Designing an antibody Fv against the sensor histidine kinase RcsC

The binder covers a surface of bacterial RcsC made mostly of loops, with parts of helices and a strand, where hydrophobic, polar and charged side chains mingle.

Target sequence: MRLRVVVVDDDELIRSLTSSALESRGYEVIACSEPLFCPVYLDRKCPCPQNQLCCDVIITDINMPNMTGLEFIENQRKNGCKVPYMAIMSGSWTDAELEQAKSLGCHVFRKPLSIDVFDEWLDECEKSIDPNRKLSDFPYKNQQD

Starting Fv: VH: EVQLVESGGGLVQPGGSLRLSCAASGFTIDDASLHWVRQAPGKGLEWVGLILTDLGIKIYDPKFQDRATISADNSKNTAYLQMNSLRAEDTAVYYCARIRHGAFDYWGQGTLVTVSS VL: DIQMTQSPSSLSASVGDRVTITCRASRDVLNFLNWYQQKPGKAPKVLIYYSNTLAEGVPSRFSGSGSGTDYTLTISSLQPEDFATYYCLQLFKSPLTFGQGTKVEIK

Structure prediction before any mutation:
Amino acid sequence: MRLRVVVVDDDELIRSLTSSALESRGYEVIACSEPLFCPVYLDRKCPCPQNQLCCDVIITDINMPNMTGLEFIENQRKNGCKVPYMAIMSGSWTDAELEQAKSLGCHVFRKPLSIDVFDEWLDECEKSIDPNRKLSDFPYKNQQD
Amino acid sequence: EVQLVESGGGLVQPGGSLRLSCAASGFTIDDASLHWVRQAPGKGLEWVGLILTDLGIKIYDPKFQDRATISADNSKNTAYLQMNSLRAEDTAVYYCARIRHGAFDYWGQGTLVTVSS
Amino acid sequence: DIQMTQSPSSLSASVGDRVTITCRASRDVLNFLNWYQQKPGKAPKVLIYYSNTLAEGVPSRFSGSGSGTDYTLTISSLQPEDFATYYCLQLFKSPLTFGQGTKVEIK
């Protein structure tokens, strides 16, 4: 099953490795270095048509300049993002960060990422995603306000 | 309709300060990132920085970080650029612009700042 | 900072000519690359975003291509209204940086 996955990480090596792992599964990967300039970033209520999502999965690092992965996901939830699966990666997790990720409905990964753990989670995502779902054209065209 | 209108430009002495305004209409400024971009006469475009009022995030080009401040007043639907310690090379048309979906989709007409003795 | 270098800095062309403008980034910008058109006394207008996606209302004679560090704007058949200055912009990483511009003039 071909998923569309957005990867956000300011570290070039980690971003590249994560993208390669996803591409080896046949996925379409959109890689970003900063959440704010990521095409799926919602500055307002999600404009996606009902039944036509921008992507299936968002995977973000927690520690990034200007906006953390937790701040990014919180923004997406607040603005009604329809992406079904979101995950956050960190080299270390505090109890407060884990509670916040859980309250946002995020899956959590610990770096360095185990391929087996990563693949197991993606297998679960594939099981619950409709293989006949429609994804929006990427990137979005400009929208009228 | 979406509009951005810059104001507050004019003639300033070197070492002086200026406060530019960007009045938005047709959208609320907490519903977008607002950017300042400048263009010296006969030259290219140069990004100054942005404000994302919803999250309280401000990002500057490091060249301006010590002397530029971007702010906003949501009740007036207006963003601001404060520039201090102005030099002759700061002479430019200053635009505000909105990013949506990975592009600057609306720009103001610009306001000219001239820094001259 | 990511440096953006446009080529050529200026060119002269006739109506109907095919025009090609290139933009080179100092590092991979992963297709986070826009093209803007600016006419004298006016603000820029977006033509292309995400390297090859045509903005709404932009004529199909404009196209974008490229990946990695090398990107191209093509005007397949130059029209009188296309005489302007063109800029590339990377939005991969802050600070956002523009190319120096390419002025397209009447021959």
């Amino acid at each position: 099953m071909r998923l569309r996955v957005v990867v956000v990480d300011d570290d070039e090596l980690i971003r590249s490795l994560t993208s390669s792992a996803l591409e080896s599964r046949g996925y379409e990967v959109i890689a970003c270095s900063e959440p704010l300039f990521c095409p799926v970033y919602l500055d307002r209520k999600c404009p996606c048509p009902q039944n036509q999502l921008c992507c299936d999965v968002i995977i973000t690092d927690i520690n990034m300049p200007n906006m953390t992965g937790l701040e990014f996901i919180e923004n997406q939830r607040k603005n009604g993002c329809k992406v079904p699966y979101m995950a956050i990666m960190s080299g270390s997790w505090t109890d407060a960060e884990l509670e916040q990720a859980k309250s946002l409905g995020c899956h959590v990964f610990r770096k360095p990422l185990s391929i087996d753990v990563f693949d197991e989670w993606l297998d679960e995502c594939e099981k619950s995603i409709d293989p006949n779902r429609k994804l929006s054209d990427f990137p979005y065209k400009n929208q009228q306000d | 309709e979406v509009q951005l209108v810059e104001s507050g430009g004019g003639l300033v002495q070197p070492g002086g300060s200026l406060r530019l305004s960007c009045a938005a209409s047709g959208f609320t400024i907490d519903d977008a990132s607002l950017h300042w971009v400048r263009q010296a006469p006969g030259k290219g475009l140069e990004w100054v920085g942005l404000i994302l009022t919803d999250l309280g995030i401000k990002i500057y080009d490091p060249k301006f970080q010590d002397r530029a401040t971007i702010s906003a007043d949501n009740s007036k639907n207006t963003a601001y650029l404060q520039m201090n310690s102005l030099r002759a090379e700061d002479t430019a048309v200053y635009y505000c612009a909105r990013i949506r979906h990975g592009a600057f989709d609306y720009w103001g007409q610009g306001t000219l700042v001239t820094v001259s003795s | 900072d990511i440096q953006m270098t446009q080529s050529p800095s200026s060119l002269s062309a006739s109506v109907g000519d095919r025009v090609t403008i290139t933009c080179r980034a100092s590092r991979d910008v992963l297709n986070f690359l826009n093209w803007y058109q600016q006419k004298p006394g006016k603000a820029p207008k977006v033509l292309i975003y995400y390297s090859n996606t045509l903005a709404e209302g932009v004529p199909s004679r404009f196209s974008g291509s490229g990946s990695g560090t090398d990107y191209t704007l093509t005007i397949s058949s130059l029209q009188p209204e296309d005489f302007a200055t063109y800029y590339c912009l990377q939005l991969f990483k802050s600070p956002l940086t523009f190319g120096q511009g390419t002025k397209v003039e009447i021959k």

All structures, and all gains, losses and neutral effects, are computed rather than measured. Binder residues carry VH or VL and are numbered sequentially along each chain; unprefixed residues belong to the target. Each trial is compared with the parent sequence, the best design so far, and its substitutions are discarded unless stated otherwise.

1. What do VH L55->I and VL S94->A do? Result: The pair is predicted to diminish binding. VL A94 keeps the backbone hydrogen bond to E34 and meets F37, but lacks the hydroxyl that made the side-chain bond to E34. VH I55 only grazes M67, against which leucine rested. Either loss could matter.

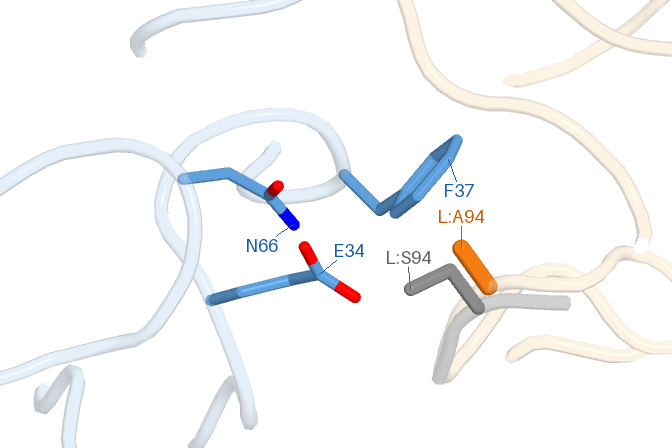
VL S94->A near E34, F37 and N66, with the old side chain gray, the new one orange and target residues blue. Here and below, any dashes link polar atoms that lie close in one sampled model; only those that persist from model to model count as bonds in the text.

2. How do VL F92->G and VL K93->P fare in CDR-L3? Result: They are computed to be unfavorable. Glycine retains the backbone bond to S33 but gives up the ring's packing against R15 and S33. Proline, like lysine, hardly reaches S33 and E34. The binder shifts, perhaps because both substitutions alter the loop's flexibility.

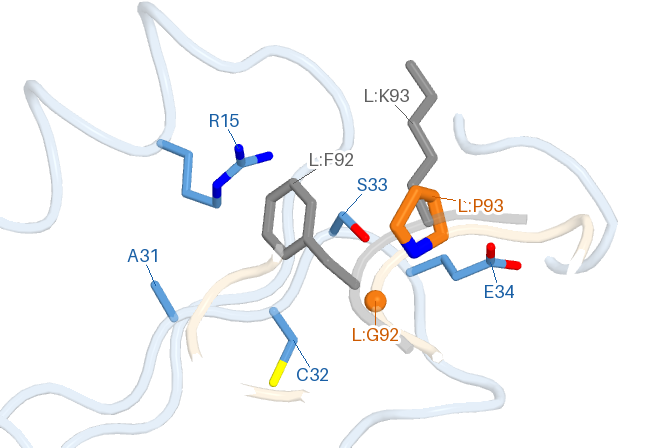
VL F92->G and VL K93->P near R15, S33 and E34.

3. What follows from VL E56->T, VL F92->H and VL S94->N? Result: The variant is predicted to bind much more weakly. VL H92 hydrogen-bonds to S33 but leaves R15, and VL T56 is peripheral. VL N94 meets F37 while losing both backbone and side-chain bonds to E34, a plausible contributor to the drop.

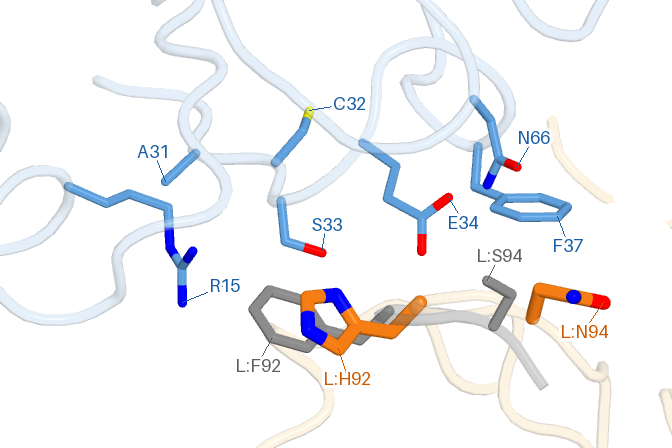
VL F92->H and VL S94->N near R15, S33, E34 and F37.

4. What about VH L52->Q, VH R98->K and VL L96->Y? Result: The set is computed to be strongly unfavorable. Originally VL L96 lies against F37, VH L52 skims L36, Y41 and M67, and VH R98 has no consistent partner. The variant cannot be placed reliably on the target, so no new contacts explain the result.

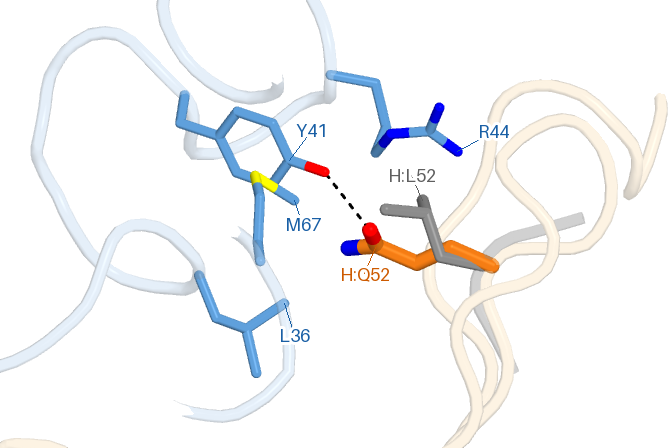
VH L52->Q with L36, Y41, R44 and M67.

5. How do VH D30->Y, VH L55->Y and VL Y50->W compare? Result: They are predicted to diminish binding. VH Y55 keeps M67 and adds a hydrogen bond to N75, while VH Y30 stays marginal. VL W50 holds P139 but loses F138, and VL T53 leaves P139, losses that may outweigh the new bond.

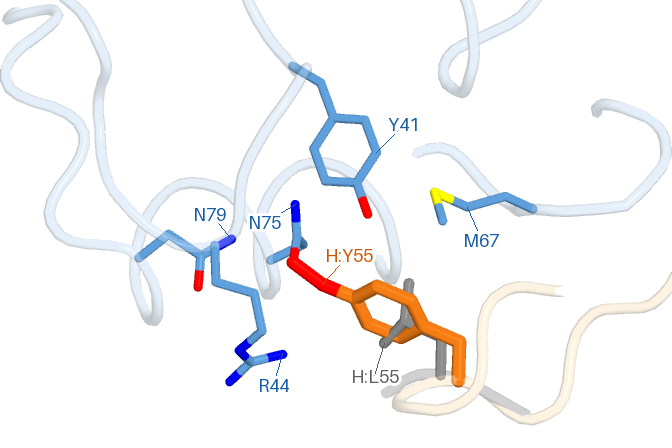
VH L55->Y near M67, N75 and N79.

6. What happens with VL Y49->R and VL Y50->S? Result: The Fv is predicted to bind more weakly. The tyrosines, one in the framework and one in CDR-L2, together cover F138, P139 and K141. Their replacements both meet Y140 instead, in a shifted pose. Aromatic rings often sit well against proline and phenylalanine, which may explain the preference.

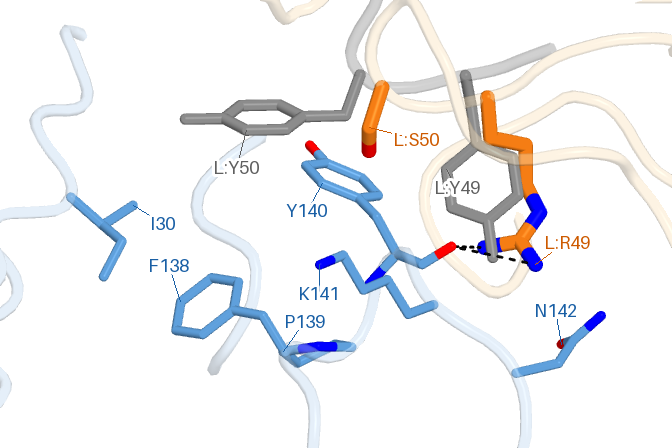
VL Y49->R and VL Y50->S near F138, P139, Y140 and K141.

7. What is the effect of VH G26->H, VL T53->S and VL F92->T? Result: It is computed to be neutral. VH H26 makes no lasting contact, and VL S53 trades P139 for K141. VL T92 exchanges ring packing for a side-chain hydrogen bond to S33, suggesting that a polar residue can serve here. The pose moves and the VH D54 salt bridge to K78 breaks, so that bridge appears dispensable.

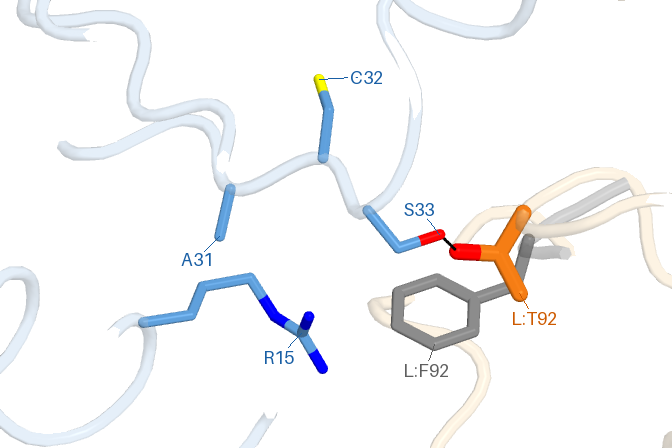
VL F92->T near R15 and S33.

8. How do VH L52->I, VH I99->F and VL F32->W perform? Result: Together they are computed to be unfavorable. VL W32 keeps C32 and P39, adds I30 and P139, and hydrogen-bonds to the A31 backbone. VH I52 reaches R44, while VH F99 leaves F37 for L42. The binder repositions, possibly to accommodate the larger rings.

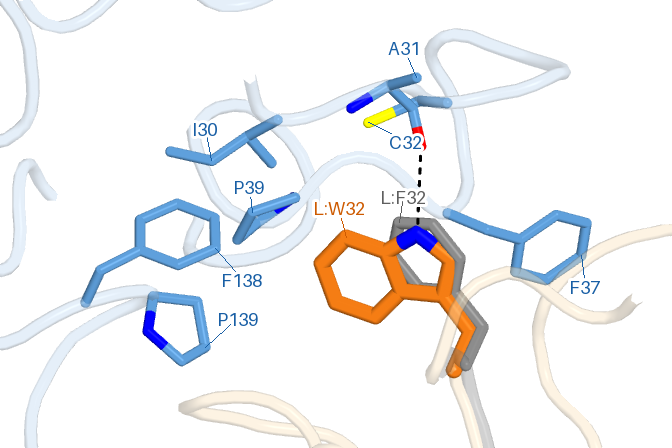
VL F32->W near I30, A31, C32, P39 and P139.

9. What comes of VH R100->N, VL Y49->D and VL Y50->K? Result: They are predicted to diminish binding greatly. VH N100 loses arginine's salt bridge to D43, VL D49 disengages from P139 and K141, and VL K50 keeps P139 without F138. The pose changes too. Weakening two patches at once may account for the large effect.

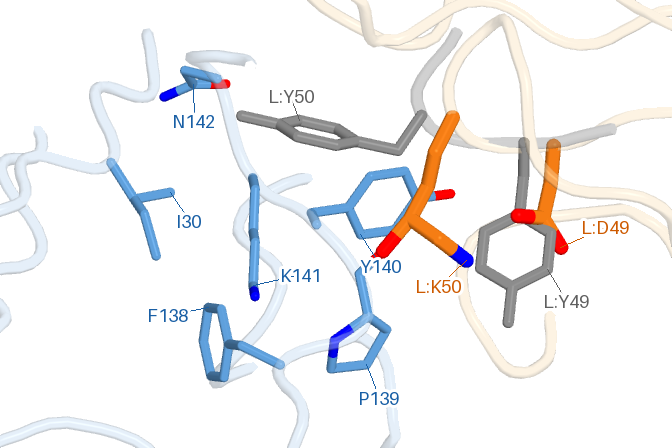
VL Y49->D and VL Y50->K near F138, P139 and K141.

10. What do VH D54->Q, VH G102->L and VL F92->D do? Result: They are predicted to boost binding, and all enter the parent sequence. VH L102 in CDR-H3 lays a hydrophobic side chain against P39, where glycine offered none. VL D92 replaces ring packing with hydrogen bonds to the backbone and side chain of S33. VH Q54 gives up the K78 salt bridge. Elsewhere, VL L30 gains R15 and C32, and VL L91 gains F37. No single substitution can be credited.

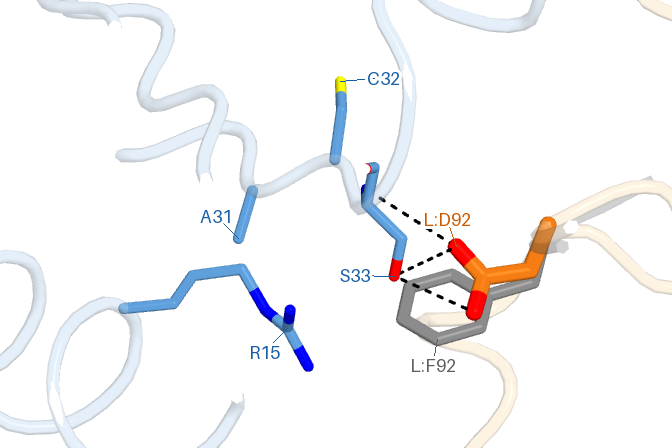
VL F92->D near R15, C32 and S33.

11. How do VH A32->I, VL D28->E and VL Y50->R fare? Result: The variant is predicted to bind far more weakly. VH I32 sets a nonpolar group against charged D43, and VL E28 brings its negative charge close to E12. VL R50 keeps F138 but loses P139, as do VL Y49 and VL T53. Repulsion and an uncovered proline may both contribute.

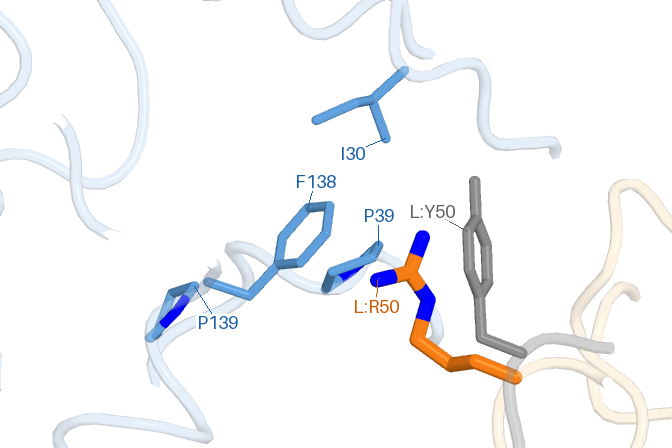
VL Y50->R near F138 and P139.

12. What about VL L30->R, VL Y49->D and VL K93->R? Result: The combination is computed to be unfavorable. VL R30 bonds to the A31 backbone but leaves C32, and VL R93 stays against E34; both lie near positively charged R15. VL D49 swaps P139 packing for a salt bridge with K141. The new polar bonds apparently cannot offset repulsion and lost packing.

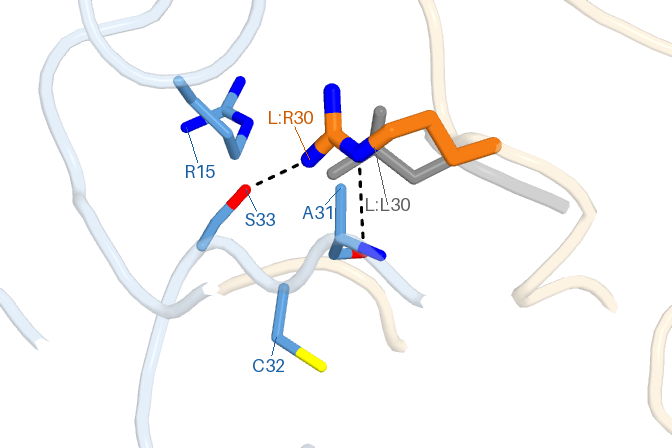
VL L30->R near R15, A31 and C32.

13. What happens with VH H101->G and VL F32->Y? Result: The Fv is predicted to bind more tightly, and both join the parent sequence. VL Y32 in CDR-L1 preserves the ring contacts with C32 and P39, and its hydroxyl bonds to the A31 backbone. VH G101 largely releases N142. Tryptophan made a similar bond in trial 8; tyrosine may supply it with less bulk, although neither is tested alone.

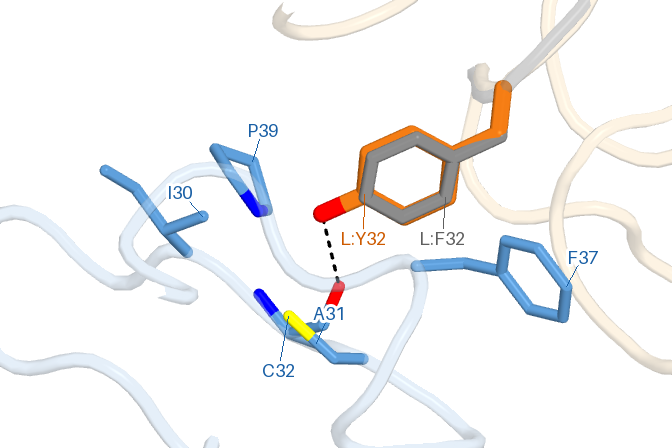
VL F32->Y near A31, C32 and P39.

14. What follows from VH I99->F and VL L91->T? Result: Predicted binding is essentially unchanged. VH F99 presses against F37, which isoleucine only brushes in this parent, and VH H35 joins it. VL T91 withdraws from F37, and VH R100 loses its D43 salt bridge, so gains and losses may cancel.

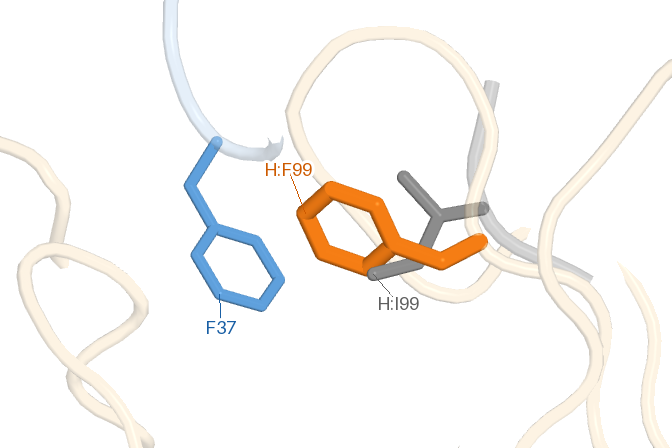
VH I99->F beside F37.

15. How do VH F27->Y and VL L91->V compare? Result: They are computed to be neutral. VH Y27 loses a faint contact with D145, and the shorter VL V91 scarcely reaches F37. With trial 14, this suggests that close packing from VL position 91 is optional.

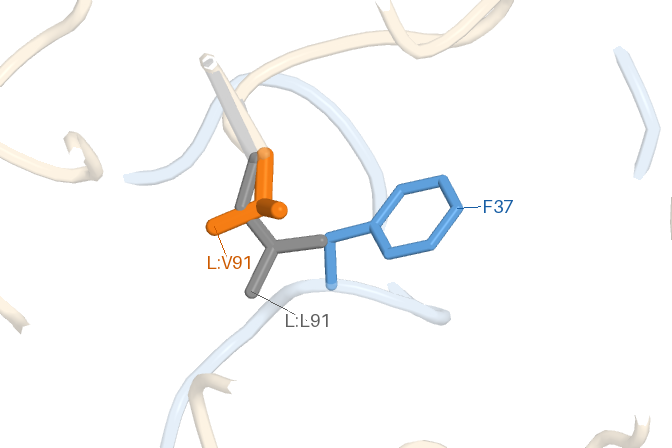
VL L91->V beside F37.

16. What is the effect of VH Q54->D and VH R100->Y? Result: The pair is predicted to diminish binding. VH D54 loses the hydrogen bond that glutamine now makes to N79, without recovering K78. VH Y100 rests against Q143 but, being uncharged, cannot replace arginine's salt bridges to D43 and D145. Either loss may be responsible.

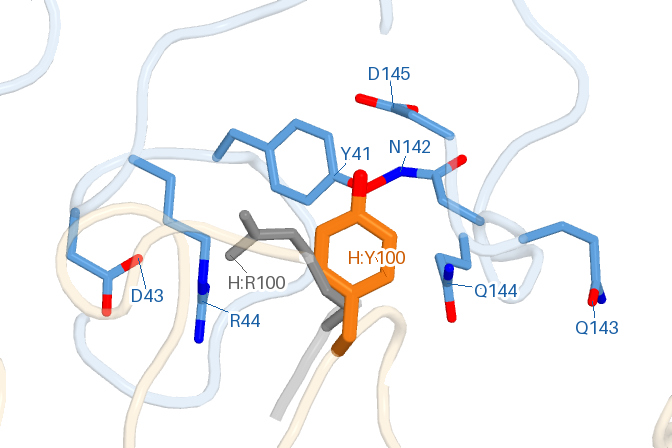
VH R100->Y near D43, R44, Q143 and D145.

The best design comes from trial 13 and is predicted to bind far more tightly than the start, with a confidently modelled interface. It carries VH D54->Q, VH H101->G, VH G102->L, VL F32->Y and VL F92->D.

Final Fv: VH: EVQLVESGGGLVQPGGSLRLSCAASGFTIDDASLHWVRQAPGKGLEWVGLILTQLGIKIYDPKFQDRATISADNSKNTAYLQMNSLRAEDTAVYYCARIRGLAFDYWGQGTLVTVSS VL: DIQMTQSPSSLSASVGDRVTITCRASRDVLNYLNWYQQKPGKAPKVLIYYSNTLAEGVPSRFSGSGSGTDYTLTISSLQPEDFATYYCLQLDKSPLTFGQGTKVEIK

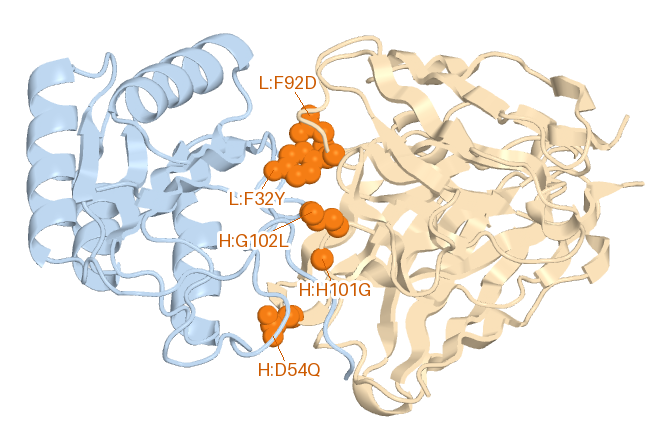
The final complex, with the target pale blue, the binder pale orange and side chains that differ from the start as orange spheres.

Because the substitutions come in groups, this target's preferences at single positions are inferences. The predictions favor tyrosines at VL 49 and VL 50 over the F138 and P139 patch, and leucines at VH 102 against P39, at VL 30 beside R15, and at VH 50 and VL 96 against F37. They favor hydrogen bonds along the target's strand and adjoining loop, from VL Y32 to A31, VL D92 to S33 and VL S94 to E34. On the VH side, they favor a positive VH R100 for D43 and D145, a neutral, polar VH Q54 for N79, and possibly a small residue at VH 101. They disfavor combinations that uncover F138 or P139, remove the bonds to E34, or bring more like charge near E12 or R15.